# Reading a nanobody interface with a YlbF family regulator

The target is a YlbF family regulator from Bacillota, possibly one domain of it: MDNVYDIAHELARALKESEQYKHYKHMKEKVSENEDLSEMINDFQEKNMAMQTQQMLDGTPTEELISQVQSLYQIVMADPLTAQYIQAEIAFTQVVSDIYGILGEVIRVE

The starting binder is a nanobody (VHH) of 124 residues: EVQLVESGGGLVQPGGSLRLSCAASGFAFGFYNVGWFRQAPGQEREFVALISYNGGRTDYSDSAKGRFTISRDNAKNTVYLQMNSLKPEDTGVYFCAAAEVVGGILILGGYVYWGQGTQVTVSS

Predicted complex (target, then binder):
Amino acid sequence: MDNVYDIAHELARALKESEQYKHYKHMKEKVSENEDLSEMINDFQEKNMAMQTQQMLDGTPTEELISQVQSLYQIVMADPLTAQYIQAEIAFTQVVSDIYGILGEVIRVE
Amino acid sequence: EVQLVESGGGLVQPGGSLRLSCAASGFAFGFYNVGWFRQAPGQEREFVALISYNGGRTDYSDSAKGRFTISRDNAKNTVYLQMNSLKPEDTGVYFCAAAEVVGGILILGGYVYWGQGTQVTVSS
Repeated sequence: MDNVYDIAHELARALKESEQYKHYKHMKEKVSENEDLSEMINDFQEKNMAMQTQQMLDGTPTEELISQVQSLYQIVMADPLTAQYIQAEIAFTQVVSDIYGILGEVIRVE
Repeated sequence: EVQLVESGGGLVQPGGSLRLSCAASGFAFGFYNVGWFRQAPGQEREFVALISYNGGRTDYSDSAKGRFTISRDNAKNTVYLQMNSLKPEDTGVYFCAAAEVVGGILILGGYVYWGQGTQVTVSS
């Protein structure tokens, strides 16, 4: 007998056992052990958040900020470990987003 | 329909505190960076604070640092702004805004959802 809560727990277990979750968790741990890589990621993420703030206020960030974010992104993607971390985060959040999309179709009762 | 509703504004004396709340309906905050912005009469809207989708990063304007704290509770679909040591120059309408984060691609533009705002008045 499968009730909604039992299935939800099965989904959570499946997500934790997915390659995307495992890879993201592994890469997050690997980056956190290296101070230089962690700082590189933090610098990129801070500038990206600043860019998003400008986008939220004005709709378009300044050319200077866009250029800074693009430069930091190139640096991050040039290092194999930080690049894998960014790619792992993208893959994992996409899986979660897809799951929310499936649930969203049901939540919008029409 | 996506909606953001701010609450917690009011009249307070200098040095006082307020806690603003921003509640979302129609979507889950878990993939949105959420920020607080404010606008005084005759002034342009300005940044106050931003919190990342997972809560791991925060950013503050120079005027907010040390006095304001942004936080989020994704289970309640709510973001908070704790405002302490309030000054008359903090007076204005405070808006929350949510911008989607797509798969960790951090230079993506996305649609921004805005609340209607809550008035904060700090008067001596």

The site lies on the target's helices. One stretch presents polar N42, Q45, N48 and Q52 among hydrophobic M49, M56 and L57, and another runs from E89 to Y100. The nanobody meets this surface with its three binding loops (CDR1, CDR2 and CDR3) and part of its framework. Numbering is sequential along each chain and follows no antibody scheme.

Structures and outcomes alike are computed, not measured: each shift in binding reflects how a structure prediction model rates that variant's interface. Every design is compared with its parent, the best design so far.

## I107L

Q: What happens when isoleucine 107 in the binder's CDR3 becomes its isomer, leucine?

A: The design ranks about level with the parent, and the change is not kept. I107 has no steady target contact, whereas L107 rests against target Q52, and binder I105 picks up target F44. Extra contacts in a model need not improve its ranking.

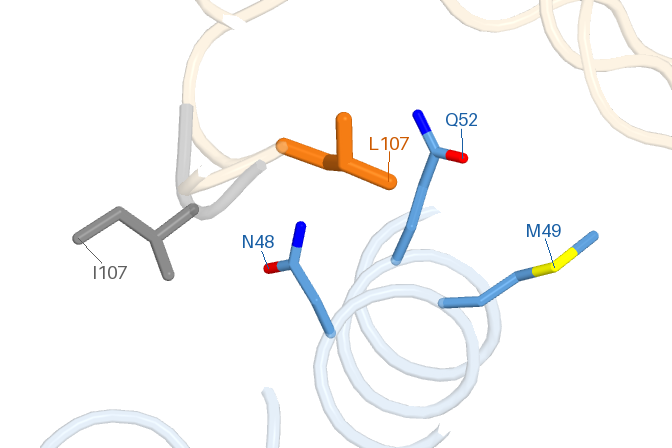
I107L near target N48, M49 and Q52, with the old binder laid onto the new pose, the old side chain gray, the new one orange and target residues blue. These views use one predicted model apiece and draw its polar contacts as dashes; the description keeps to bonds found in a majority of the models.

## G109A

Q: How does the design fare with a methyl group added in CDR3, through G109A?

A: Predicted affinity is essentially unchanged, so the parent stays. G109 only grazes target Q55, while A109 lies against it and forms a backbone hydrogen bond with it. Binder I105 also reaches target F44 and I86. The contacts do not explain why these gains bring no benefit.

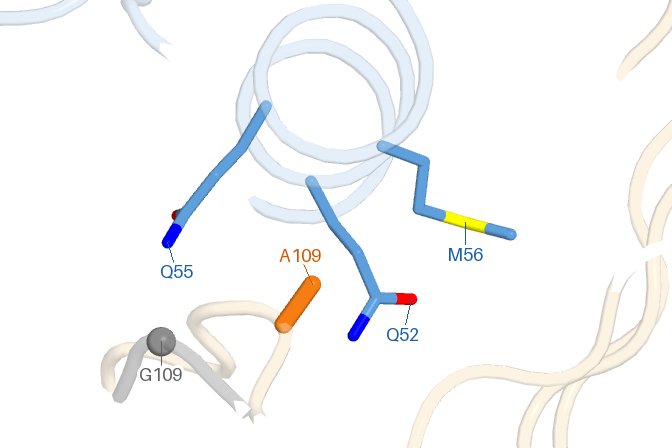
G109A beside target Q52, Q55 and M56, with the old binder laid onto the new pose.

## A97F

Q: At the base of CDR3, what does trading alanine for phenylalanine do?

A: A97F scores below the parent and is dropped. A97 makes only glancing contact with target M56. Aromatic rings often pair well with methionine, yet this variant cannot be placed reliably on the target. There may be too little room for a ring.

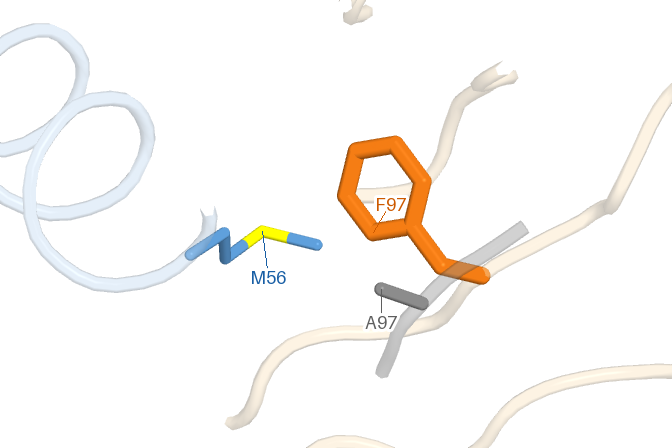
A97F shown with target M56.

## A97W

Q: And if the same alanine becomes tryptophan?

A: This design also ranks worse than the parent. The light touch on target M56 gives way to an uncertain complex, with no contacts to interpret. Tryptophan is larger than phenylalanine, so crowding remains a plausible cause.

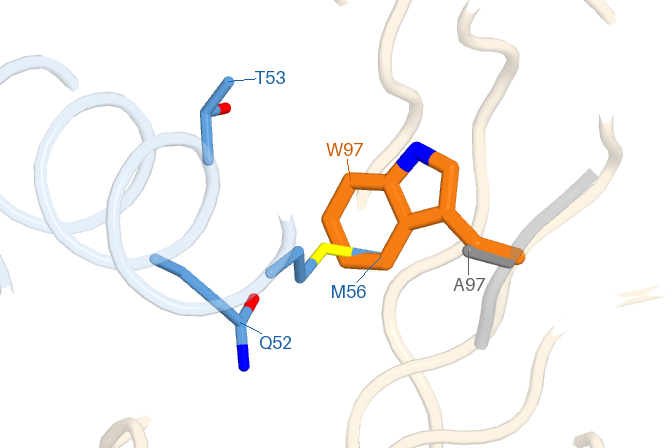
A97W laid onto the parent's pose, with target Q52, T53 and M56.

## G110Y

Q: What follows from putting tyrosine in place of glycine 110 in CDR3?

A: Predicted binding is weaker, and the glycine stays. G110 brushes target Q55 in the parent, but the variant has no dependable binding geometry. Glycine permits tight spacing and unusual backbone angles, and tyrosine may interfere with either.

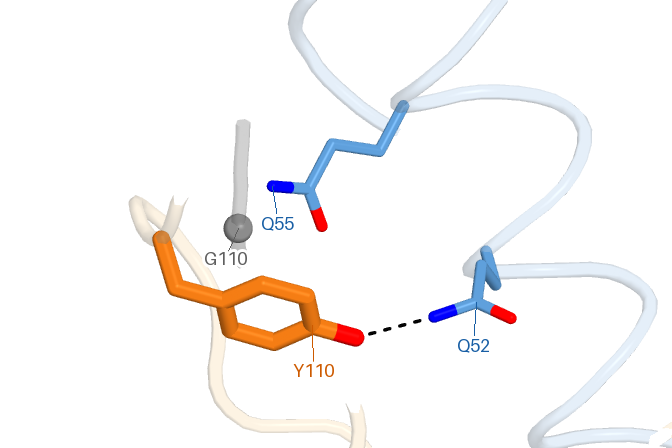
G110Y next to target Q52 and Q55.

## Y53L

Q: In CDR2, how does leucine compare with tyrosine at position 53?

A: Y53L underperforms the parent in silico and is set aside. Y53 hydrogen-bonds to target E89, which a leucine side chain cannot do. Losing a polar partner for that carboxylate is a likely cost, although the variant's placement is too uncertain to confirm it.

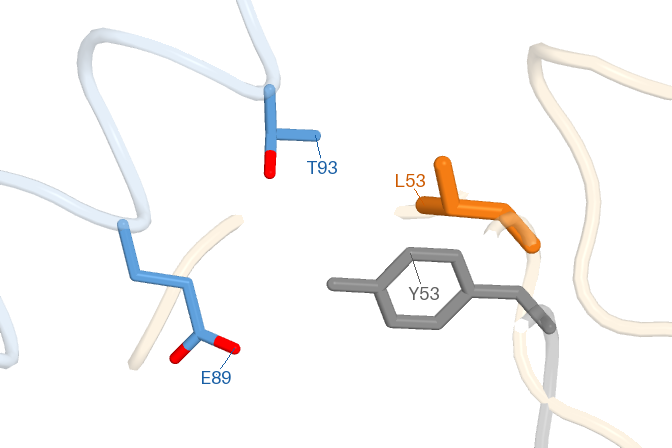
Y53L with target E89 and T93.

## S52Y

Q: One position earlier in CDR2, what is the effect of S52Y?

A: Predicted affinity is lower, so serine remains. The small S52 sits against target M49, and with tyrosine the model finds no convincing arrangement. A ring may overfill a spot where the two proteins already meet.

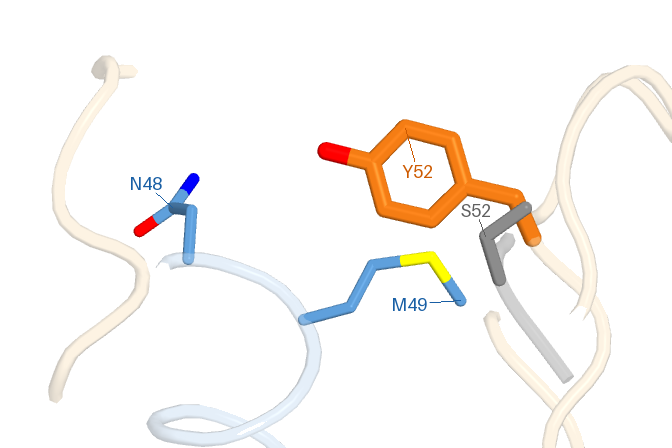
S52Y alongside target N48 and M49.

## E100S

Q: What comes of removing a negative charge from CDR3 with E100S?

A: The design scores below the parent and is not kept. Binder E100 has only marginal contact with target Q52, and the variant yields no trustworthy complex. The contacts do not explain the loss, though the glutamate might help shape the loop.

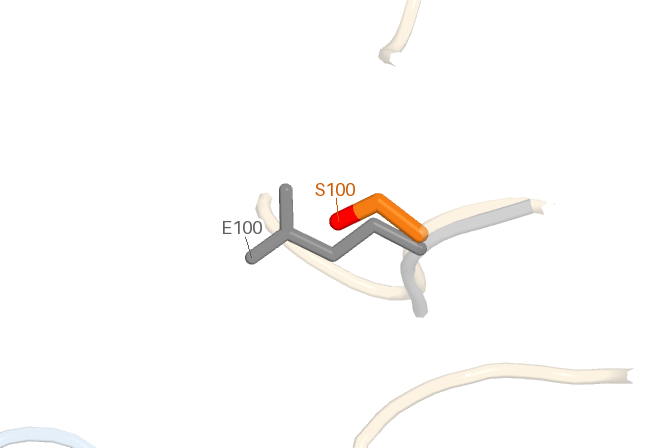
E100S laid onto the parent's pose, with no target residue close enough to be drawn.

## A97M

Q: Back at the base of CDR3, how does a flexible methionine do in place of A97?

A: It ranks worse than the parent, which is retained. Alanine's slight contact with target M56 is again replaced by an unreliable placement. With a flexible chain faring worse just as the rings do, size looks like the shared problem.

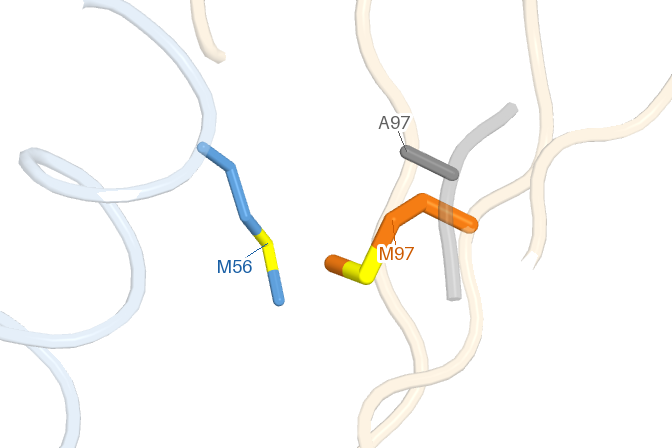
A97M shown with target M56.

## G104S

Q: In the middle of CDR3, what happens when glycine 104 becomes serine?

A: Predicted binding is far stronger, and this design becomes the parent. G104 scarcely reaches target T93. S104 hydrogen-bonds to target Q45 and E89, and also makes a backbone hydrogen bond with E89. A hydroxyl can both donate and accept hydrogen bonds at little cost in space, which probably suits this polar spot between the two stretches of the site.

The surroundings adjust too. Binder V102 now meets target I90 and binder I105 meets target F44, while binder R57 and A99 lose their packing against target M49 and Q52, respectively. The F44 contact also appears with I107L and G109A, to no advantage, so the serine's bonds are the likelier explanation.

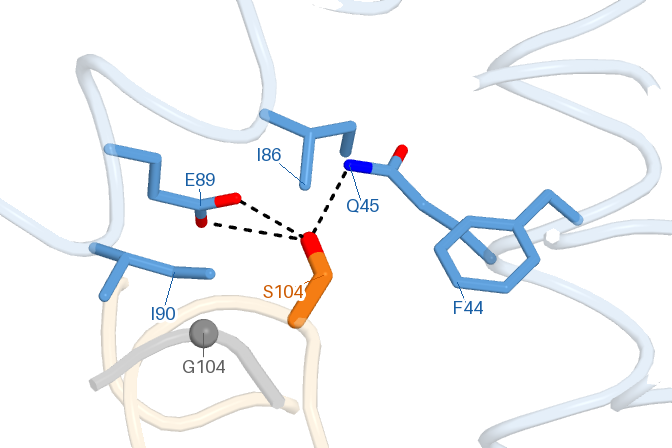
G104S among target F44, Q45, I86, E89 and I90.

## L50W

Q: With S104 carried forward, what does tryptophan do in place of L50 in CDR2?

A: The design scores far below its parent and is discarded. L50 nestles against target M49, Q52 and M56, where an aliphatic side chain complements the methionines. The tryptophan variant has no well-defined pose, suggesting that its bulk disrupts a close fit.

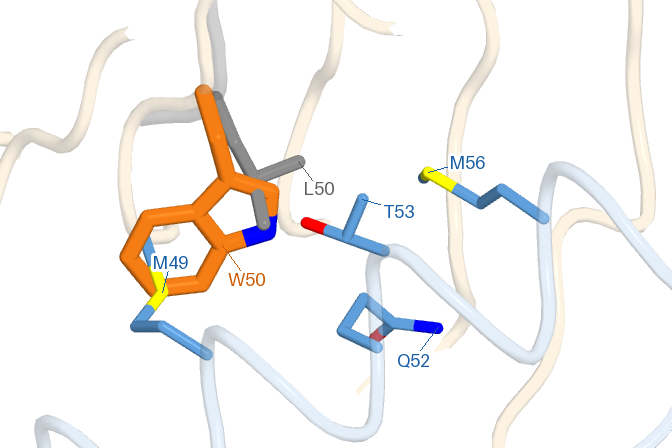
L50W laid onto the parent's pose, with target M49, Q52, T53 and M56.

## G103A

Q: How does CDR3 respond to G103A, right beside the new serine?

A: Predicted affinity is much lower, so G103 stays. The glycine only skims target E89 and T93, and the alanine variant cannot be positioned with confidence. Even a methyl group may crowd this turn or alter the backbone shape that presents S104.

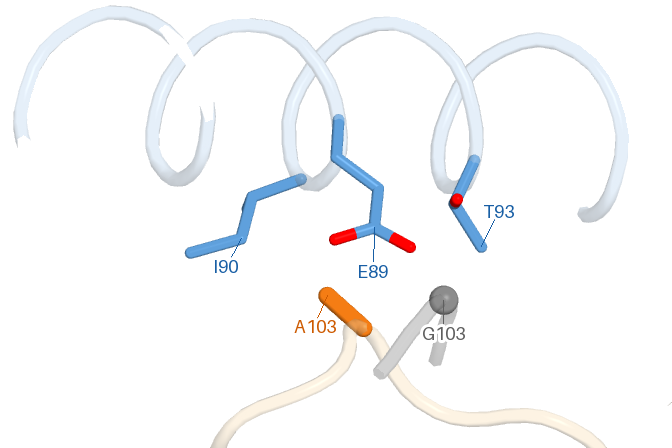
G103A near target E89, I90 and T93.

## F31L

Q: In CDR1, what is the result of exchanging phenylalanine 31 for leucine?

A: F31L outperforms the parent in silico and is carried forward with G104S. In the parent, F31 lies against target T93, V96, S97 and Y100. L31 keeps V96, S97 and Y100, while binder Y53 takes up the packing against T93. The smaller hydrophobic side chain may fit this helix face more comfortably and let Y53 settle closer.

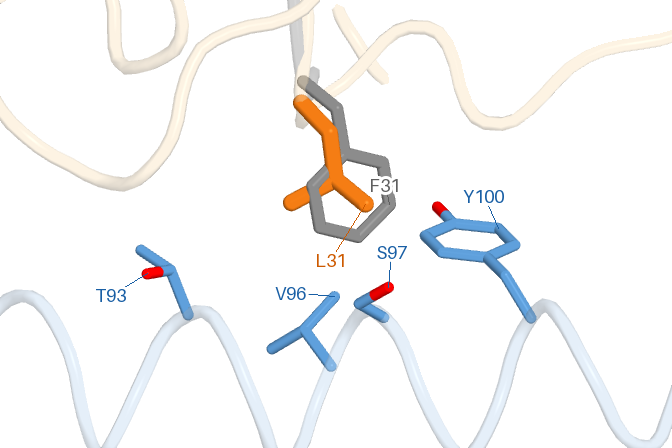
F31L facing target T93, V96, S97 and Y100.

## L50F

Q: What about the opposite exchange, leucine to phenylalanine, at CDR2 position 50?

A: L50F ranks far worse than the parent, and leucine is retained. Its packing against target M49, Q52 and M56 gives way to a complex the model cannot settle on. Both aromatics tried here cost a great deal, which suggests a space too tight for a broad, rigid ring.

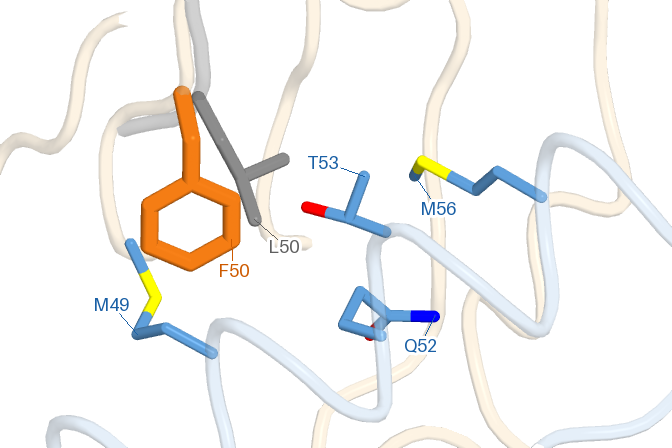
L50F laid onto the parent's pose, with target M49, Q52, T53 and M56.

## L106V

Q: How does shortening leucine 106 to valine in CDR3 affect the design?

A: Predicted affinity is higher, and L106V joins G104S and F31L in the new parent. L106 leans on target M51 and Q52. V106 keeps both and adds packing and a backbone hydrogen bond with target N48, a bond that L106 makes in the starting design but not in the parent.

Further along the loop, binder L108 reaches target I66, and binder G110 gains a backbone hydrogen bond with target Q55. Valine branches close to the backbone and restricts its motion, so it may help seat this whole segment.

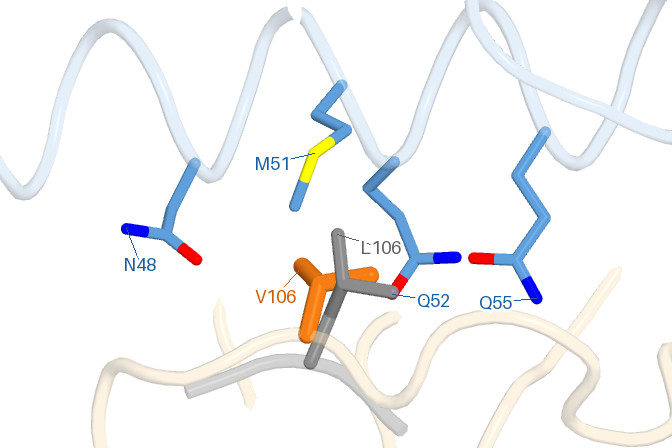
L106V with target N48, M51, Q52 and Q55.

## T58L

Q: What does replacing polar threonine 58 with leucine do in CDR2?

A: The design scores about the same as the parent and is not adopted. Either residue makes only faint contact with target M49, so the added hydrophobic surface seems to go unused. Binder R57 loses its hydrogen bond to target Q45, with no clear cost.

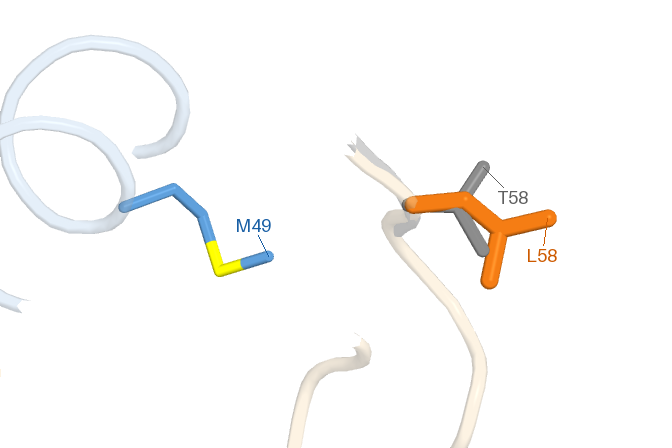
T58L beside target M49.

## The final design

The best design overall carries F31L, G104S and L106V, and ranks far better than the start: EVQLVESGGGLVQPGGSLRLSCAASGFAFGLYNVGWFRQAPGQEREFVALISYNGGRTDYSDSAKGRFTISRDNAKNTVYLQMNSLKPEDTGVYFCAAAEVVGSIVILGGYVYWGQGTQVTVSS

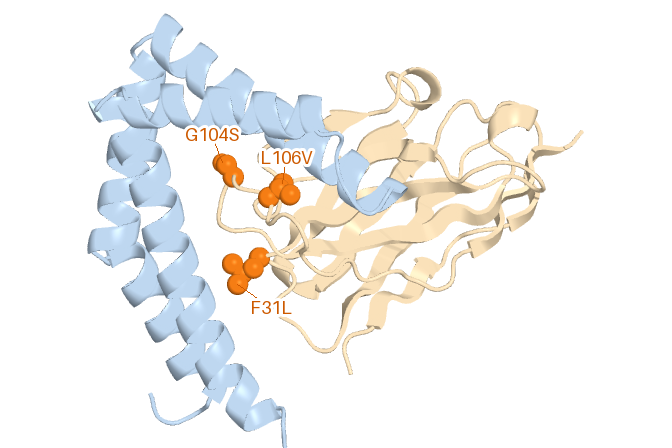
The whole final complex, with the target pale blue, the binder pale orange and the side chains that differ from the start as orange spheres.

## What this target wants from a binder

The final interface is modelled with confidence, and the predictions favor close-fitting hydrophobic cover for target M49, M56 and L57. Binder L50 lies against both methionines. A97, V112 and framework F37 and W114 also meet target M56, while F37 and R45 cover target L57. Elsewhere, moderately sized aliphatic side chains do well: binder L31 against target V96, S97 and Y100, binder I105 against target F44 and I90, and binder V106 against target N48, M51 and Q52.

For the target's polar groups, the predictions favor hydrogen-bonding partners. The largest gain comes from a small hydroxyl side chain, binder S104, linking target Q45 and E89. Binder Y53 also bonds to E89, binder N33 to target Q52, and binder R57 to target N42 and Q45, with a salt bridge to E46. Backbone hydrogen bonds tie CDR3 to target N48 and Q55.

The predictions disfavor aromatics at binder position 50, bulky replacements for S52, A97 and G110, and even alanine at G103. They also favor keeping binder Y53 and E100. A residue that hardly contacts this target does not necessarily have free space beside it, and it may matter for the shape of its loop.